Target, the 3-phenylpropionate/trans-cinnamate dioxygenase ferredoxin subunit from Actinomycetes: MADFHDAVPVDWIGPGETATVIVDGFPVAVANVDGEYFAFQNLCPHQGSVLGGRPLDEGCFIICPQHASRYDVRTGTCVRPSSSDGFNQDLMVFPTRVEDEVVQIQL

Starting design, a 78-residue minibinder: QMSFEEILATIPNPKMREAFREAYEQLKKRMPGMTAKEAFKEFRKILLKIIKERGLPKSDAPPPSLIAFRRRLRALLN

Co-folded model of the target and the binder:
Amino acid sequence: MADFHDAVPVDWIGPGETATVIVDGFPVAVANVDGEYFAFQNLCPHQGSVLGGRPLDEGCFIICPQHASRYDVRTGTCVRPSSSDGFNQDLMVFPTRVEDEVVQIQL
Amino acid sequence: QMSFEEILATIPNPKMREAFREAYEQLKKRMPGMTAKEAFKEFRKILLKIIKERGLPKSDAPPPSLIAFRRRLRALLN
């Protein structure tokens, strides 16, 4: 049974912000969408640009800096494909919860 | 609860340890009257500014150290 791992205090990541967090040796991106926390793969599935640490667009989307693919961080859904070649693979997302003011992530 | 020196010892990068210490020293000047939540948010603001000024990678602020410090502030401030 996969355990939830402590990732980061809730107040480390403000609304509309994201951060890269190392969980059990893996870099994971964590987003704060209006007080709810979502976790997803830290690297864009297209060519591996770092997503964690980028601000959210319109409160819930993250944009890859390389080719402007756009993802809904709540679901991982690619909502705008890569501008270079139309690549549109969704982000891998991870279950999250908040326990004792700490974001926890299940890998 | 870990002491502040014990928390610093969990940070492998000595420049990040120094950044934590300096951020805490600045925070202490403002802490009177703050809740633990307010204090941690102020600490984050100070620490991120120091990290940026010194060109330190943000990932060198390890999550276990941040969690331990947040818990220590709760113990100190309620």
């Amino acid at each position: 049974m996969a355990d939830f791992h402590d990732a980061v205090p809730v107040d480390w990541i403000g609304p509309g912000e994201t951060a890269t967090v190392i969980v059990d040796g893996f870099p994971v991106a964590v987003a704060n969408v209006d007080g709810e926390y979502f976790a997803f793969q830290n690297l864009c599935p297209h060519q591996g640009s770092v997503l964690g640490g980028r601000p959210l667009d319109e409160g819930c989307f993250i944009i890859c800096p390389q080719h402007a693919s756009r993802y809904d961080v709540r679901t991982g859904t690619c909502v705008r494909p890569s501008s270079s070649d139309g690549f549109n693979q969704d982000l891998m997302v991870f279950p999250t919860r908040v326990e004792d003011e700490v974001v926890q992530i299940q890998l | 609860q870990m002491s502040f020196e014990e928390i610093l010892a969990t940070i492998p990068n000595p420049k990040m340890r120094e950044a934590f210490r300096e951020a805490y020293e600045q925070l202490k000047k403002r802490m009177p009257g703050m809740t633990a939540k307010e204090a941690f948010k102020e600490f984050r603001k100070i620490l991120l500014k120091i990290i940026k000024e010194r060109g330190l990678p943000k990932s060198d602020a390890p999550p276990p150290s941040l969690i331990a410090f947040r818990r220590r502030l709760r113990a100190l401030l309620n």

The site centered on the target's Pro9 and Trp12, a nonpolar patch bordered by the acidic Asp6, Asp11, Glu17, Asp100 and Glu101. The binder met it with helices 3 and 4 and the loop between them. All structures and binding outcomes here were computed, and none came from an experiment. Each variant was built on the baseline, the best design up to that point, and every change was in the binder.

Phe40→Glu replaced a helix 3 ring that lay against the target's Pro9, Asp11 and Trp12. Placed in the baseline, it shifted predicted binding sharply for the worse. No reliable bound arrangement emerged, probably because the change both removed nonpolar contact and put a negative charge beside the target's Asp11.

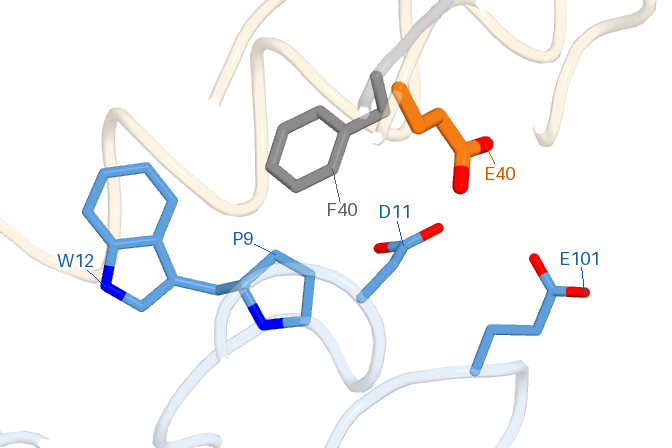
Phe40→Glu laid onto the earlier pose, with the old side chain gray, the new one orange, and target Pro9, Asp11, Trp12 and Glu101 blue. Each close-up shows one of several predicted models, with close polar atoms joined by dashes; the text counts only contacts that most of the models share.

Leu66→Val/Arg71→His altered helix 4, where the leucine touched the target's Pro9 and Trp12 and the arginine paired with its Asp6. Predicted affinity was greatly reduced, and the complex could not be modelled with confidence. Valine has less reach and histidine is mostly uncharged, so either could have been responsible.

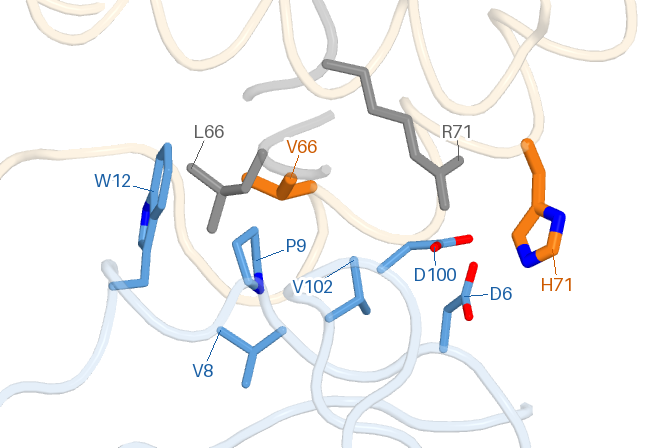
Leu66→Val/Arg71→His near target Asp6, Pro9, Trp12 and Asp100.

Lys37→Arg/Lys58→Gly changed a helix 3 lysine that grazed the target's Asp11 and a loop lysine that rested on its Trp12. Afterward, computed affinity was higher, and this became the baseline. Arg37 only brushed the target's Asp11 and Glu101, and Gly58 made no lasting contact. Elsewhere, binder Pro63 met target Ala7, Arg70 leaned on target Asp11, and Arg71 formed a salt bridge with target Asp100. The benefit may therefore have been indirect.

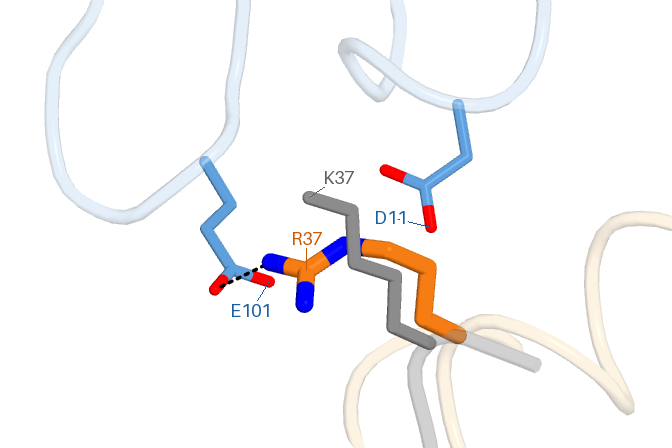
Lys37→Arg beside target Asp11 and Glu101.

Gly58→Lys/Ala61→Met/Pro64→Glu changed two loop residues and one in helix 4, none in sustained contact with the target. The combination was predicted to favor complex formation strongly and was carried forward. In a shifted pose, Lys58 hydrogen-bonded to the backbone of target Asp11 and, through its own backbone, to target Trp12. Both Lys58 and Met61 lay against that tryptophan, while Glu64 met target Ile22. Binder Arg37 and Lys41 engaged target Asp100 and Glu101, respectively, although Phe40 left target Asp11 and Trp12. Enclosing the large indole ring with the loop plausibly helped, but no single change could be credited.

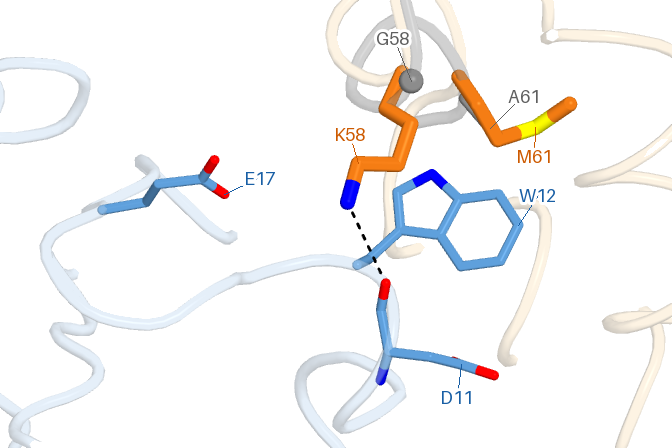
Gly58→Lys/Ala61→Met near target Asp11, Trp12 and Glu17, with the old binder laid onto the new pose.

Arg44→Lys/Met61→Ile/Leu66→Ala replaced residues that all touched the target's Trp12. Arg44, on helix 3, also bridged its Asp11 and Glu101. In the baseline, these changes moved modelled binding in a very unfavorable direction. The new residues still reached the tryptophan, but Lys44 lacked the salt bridges, and the repositioned binder lost contacts with target Asp100 and Glu101. Arginine's broad charged group may have spanned the acids better than lysine could, though the other changes clouded that reading.

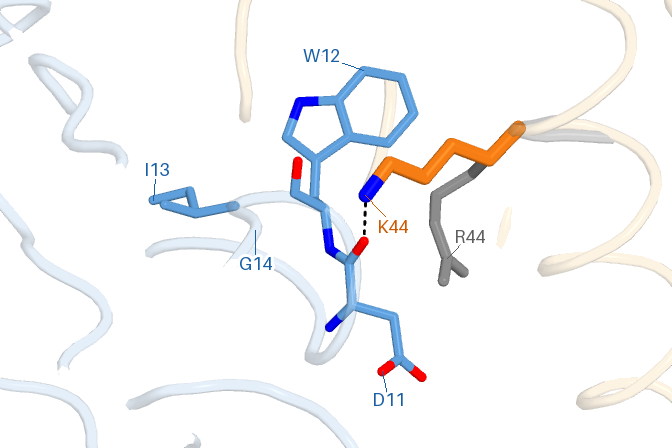
Arg44→Lys near target Asp11 and Trp12, with the old binder laid onto the new pose.

Lys58→Leu/Arg70→Ser exchanged the loop lysine bonded to target Asp11 and Trp12, and a helix 4 arginine paired with target Asp6 and Asp100. Expected affinity was much reduced. The binder moved, placing Leu58 on target Thr20 and Ile22 and Ser70 on target Pro9. Removing positive charges probably loosened its hold on the acidic border.

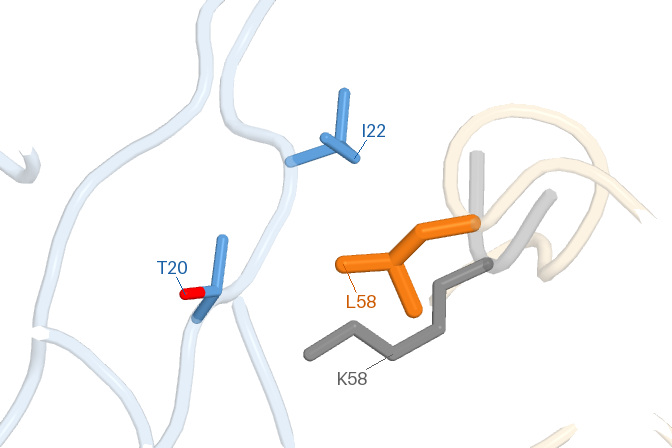
Lys58→Leu near target Thr20 and Ile22, with the old binder laid onto the new pose.

Leu66→Val/Ile67→Leu changed helix 4 neighbors, the first lying on target Pro9 and Trp12 and the second on target Asp6 and Ala7. After these changes, predicted affinity was lower. Both positions kept their partners, and Leu67 added target Pro9 and Val102. However, binder Phe40 left that proline, and Lys58 lost its backbone bond to the tryptophan as Met61 gained one. Altered side-chain branching may have disturbed the wider fit.

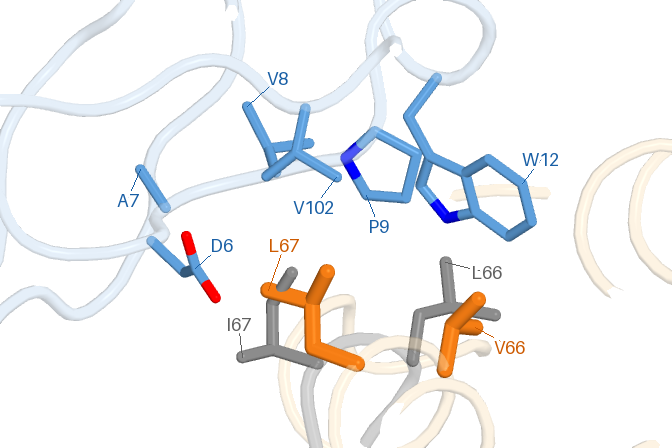
Leu66→Val/Ile67→Leu against target Asp6, Ala7, Pro9, Trp12 and Val102.

Leu48→Val/Lys58→Leu changed a helix 3 residue and a loop residue that each contacted target Asp11 and Trp12. The pair was predicted to disfavor complex formation heavily. Val48 kept only the tryptophan, Leu58 moved to target Thr20, and contacts with target Asp100 and Glu101 were lost. Both variants containing Leu58 had shifted similarly, suggesting that the lysine helped fix this pose.

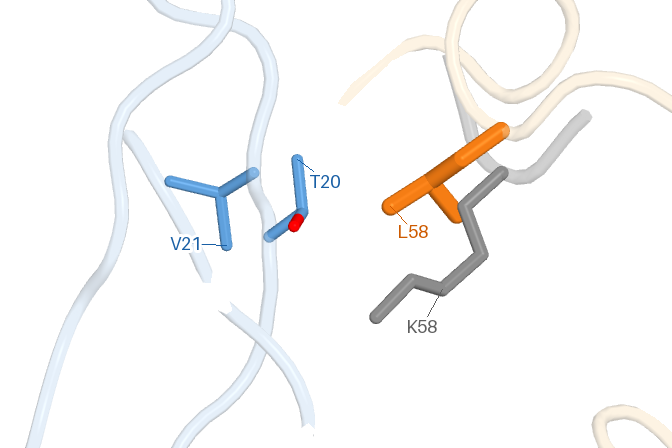
Lys58→Leu near target Thr20 and Val21, with the old binder laid onto the new pose.

Leu48→Tyr put an aromatic ring where leucine had touched target Asp11 and Trp12. Introduced into the baseline, it shifted computed binding unfavorably. Tyr48 found no stable contact, binder Arg44 left the tryptophan, and Lys58 rearranged its hydrogen bonds and paired with target Glu17. The ring was perhaps too bulky for the space leucine had filled.

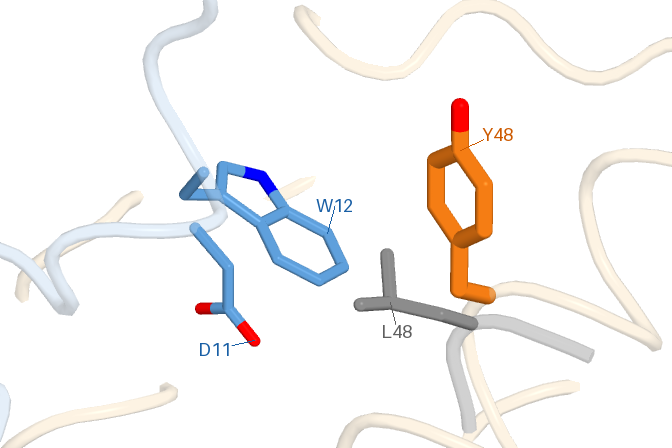
Leu48→Tyr beside target Asp11 and Trp12.

Leu66→Phe enlarged the side chain resting on target Pro9 and Trp12. Predicted affinity was severely reduced, with no dependable pose. Since both residues are hydrophobic, size and shape seemed to matter at this position.

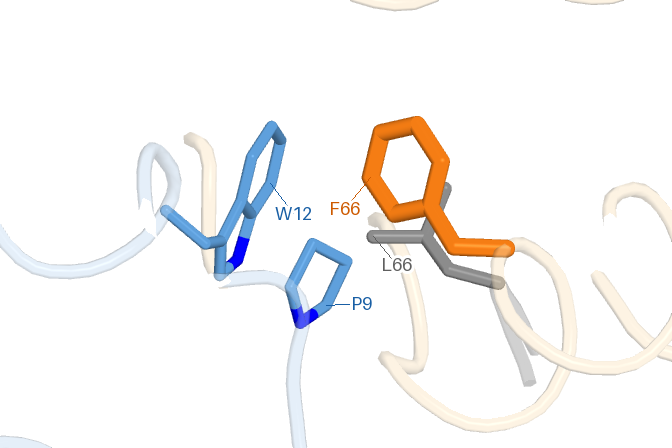
Leu66→Phe beside target Pro9 and Trp12.

Arg37→Glu/Lys41→Glu/Leu48→Ser changed helix 3 at its salt bridges to target Asp100 and Glu101 and at its contact with target Asp11 and Trp12. Afterward, modelled affinity was far lower, and the binder could not be placed reliably. Repulsion between acids and the loss of nonpolar cover on the tryptophan were both plausible causes.

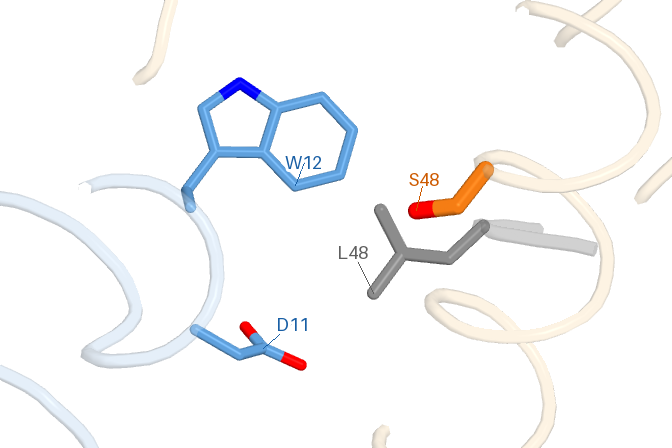
Leu48→Ser beside target Asp11 and Trp12.

Leu48→Arg/Lys49→Arg/Glu64→Pro replaced the leucine on target Asp11 and Trp12, an adjacent lysine with no regular partner, and the glutamate on target Ile22. Together they were expected to disfavor complex formation strongly. Arg48 gained a salt bridge to target Asp11 and Pro64 still touched the isoleucine, but binder Lys58 lost its hydrogen bonds and turned to target Glu17. The new arginine may have displaced that lysine, or the proline may have reshaped the approach of the loop.

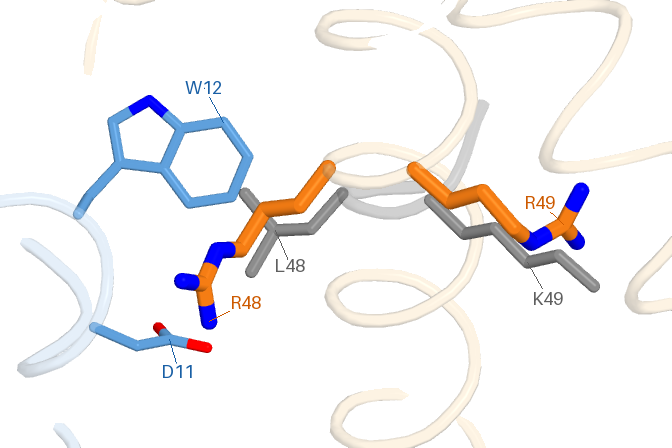
Leu48→Arg/Lys49→Arg near target Asp11 and Trp12.

Arg37→Leu replaced the arginine that lay against target Asp100 and formed a salt bridge with it. In the baseline, this left predicted binding about where it was, and the change was not kept. Leu37 still touched the aspartate, so that salt bridge apparently contributed little.

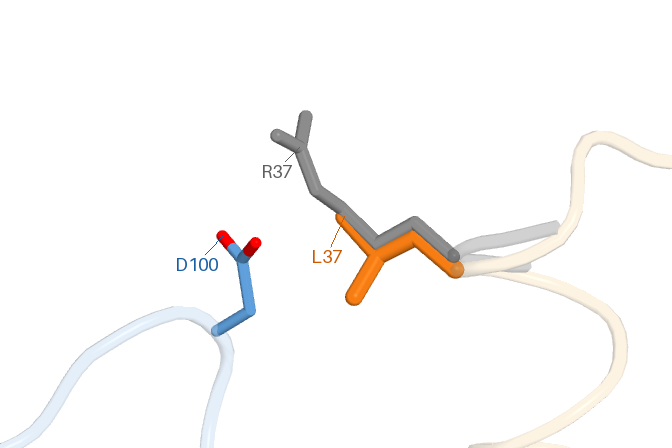
Arg37→Leu beside target Asp100.

Met61→Phe/Pro63→Lys/Leu66→Ile changed the methionine on target Trp12, a helix 4 proline on target Val8 and Val21, and the leucine on target Pro9 and Trp12. Computed affinity was greatly reduced, and no trustworthy complex formed. A charge against the valines or a poorer fit around the tryptophan could have explained it.

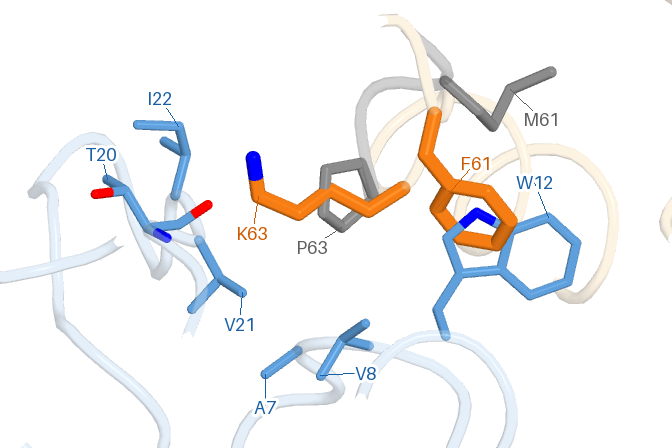
Met61→Phe/Pro63→Lys laid onto the earlier pose, near target Val8, Trp12 and Val21.

Arg70→Lys kept the positive charge of a residue that bridged target Asp6 and Asp100 and touched target Val102. After the change, predicted affinity was higher, and the variant became the baseline. Lys70 held on to target Asp6 and Val102 but gave up Asp100. The contacts did not explain the gain.

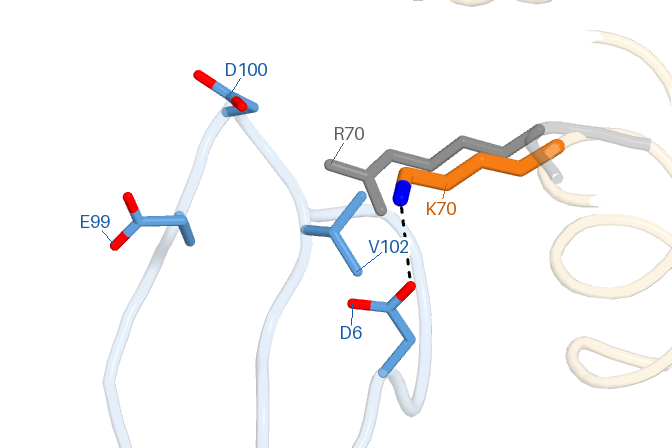
Arg70→Lys among target Asp6, Glu99, Asp100 and Val102.

Met61→Trp enlarged the loop residue lying on target Trp12. It was predicted to disfavor complex formation by a wide margin. Trp61 still touched the target's tryptophan, but binder Lys58 lost its backbone hydrogen bond there. A rigid double ring probably fitted the loop less well than flexible methionine.

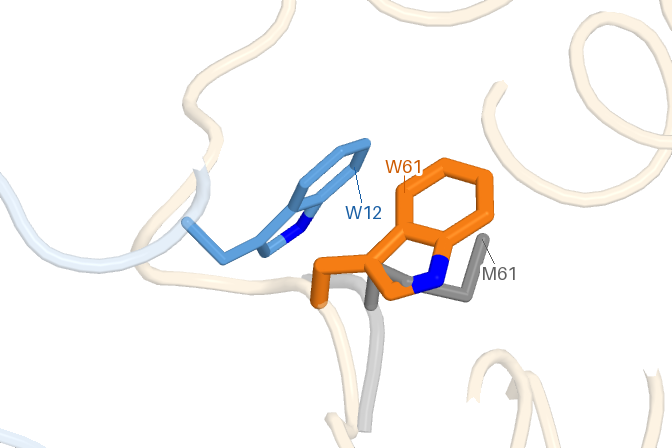
Met61→Trp against target Trp12.

Arg44→Asn/Ile51→Glu/Lys70→Tyr replaced the arginine bridging target Asp11 and Glu101, a helix 3 isoleucine at the fringe of target Trp12, and the lysine paired with target Asp6. Placed in the baseline, they shifted expected binding very unfavorably, leaving no credible pose. Removing positive charges while adding a negative one likely suited this acidic surface poorly.

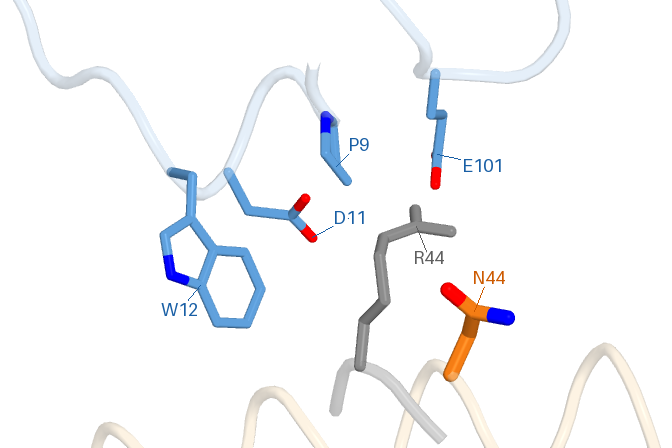
Arg44→Asn laid onto the earlier pose, near target Pro9, Asp11, Trp12 and Glu101.

Arg37→Ser/Leu48→Tyr changed the arginine paired with target Asp100 and the leucine on target Asp11 and Trp12. Predicted affinity was reduced. Ser37 hydrogen-bonded to target Asp100, but Tyr48 only skimmed the tryptophan, and binder Arg44 again lost contact with that ring. The resemblance to Leu48→Tyr alone pointed to the tyrosine as the likelier cause.

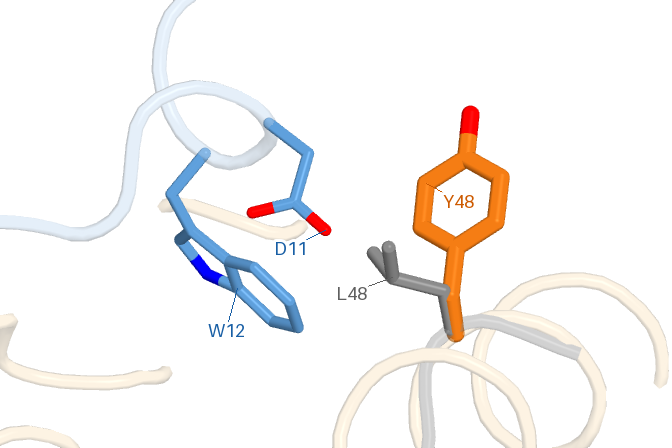
Leu48→Tyr near target Asp11 and Trp12.

The best design overall carried Lys37→Arg/Ala61→Met/Pro64→Glu/Arg70→Lys, with Lys58 restored. It had a confidently modelled interface and was predicted to bind far better than the start.

Its sequence: QMSFEEILATIPNPKMREAFREAYEQLKKRMPGMTAREAFKEFRKILLKIIKERGLPKSDMPPESLIAFKRRLRALLN

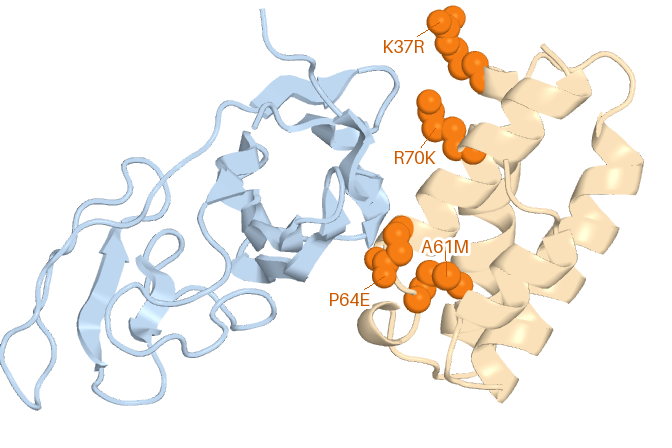
The whole final complex, with the target pale blue, the binder pale orange, and side chains that differ from the start as orange spheres.

The predictions favored a close nonpolar fit around the target's Pro9 and Trp12, supplied by binder Phe40, Leu47, Leu48, Met61 and Leu66. Leucine was preferred at 48 and 66 and flexible methionine at 61, with Lys58 tying the loop to target Asp11 and Trp12 in the final pose. Binder Pro63, Glu64 and Ile67 extended the interface across the target's strands, though none was changed alone.

Around that core, the predictions favored positive side chains facing the target's acids: Arg44 toward Asp11 and Glu101, Lys41 toward Glu101, and lysine rather than arginine at 70 toward Asp6. Binder position 37 was more forgiving and accepted leucine. The clearest things to avoid were an acid at binder position 40 and bulky aromatic rings at 48, 61 or 66. Combined changes also argued against leucine at 58 and against stripping positive charge from the binding face.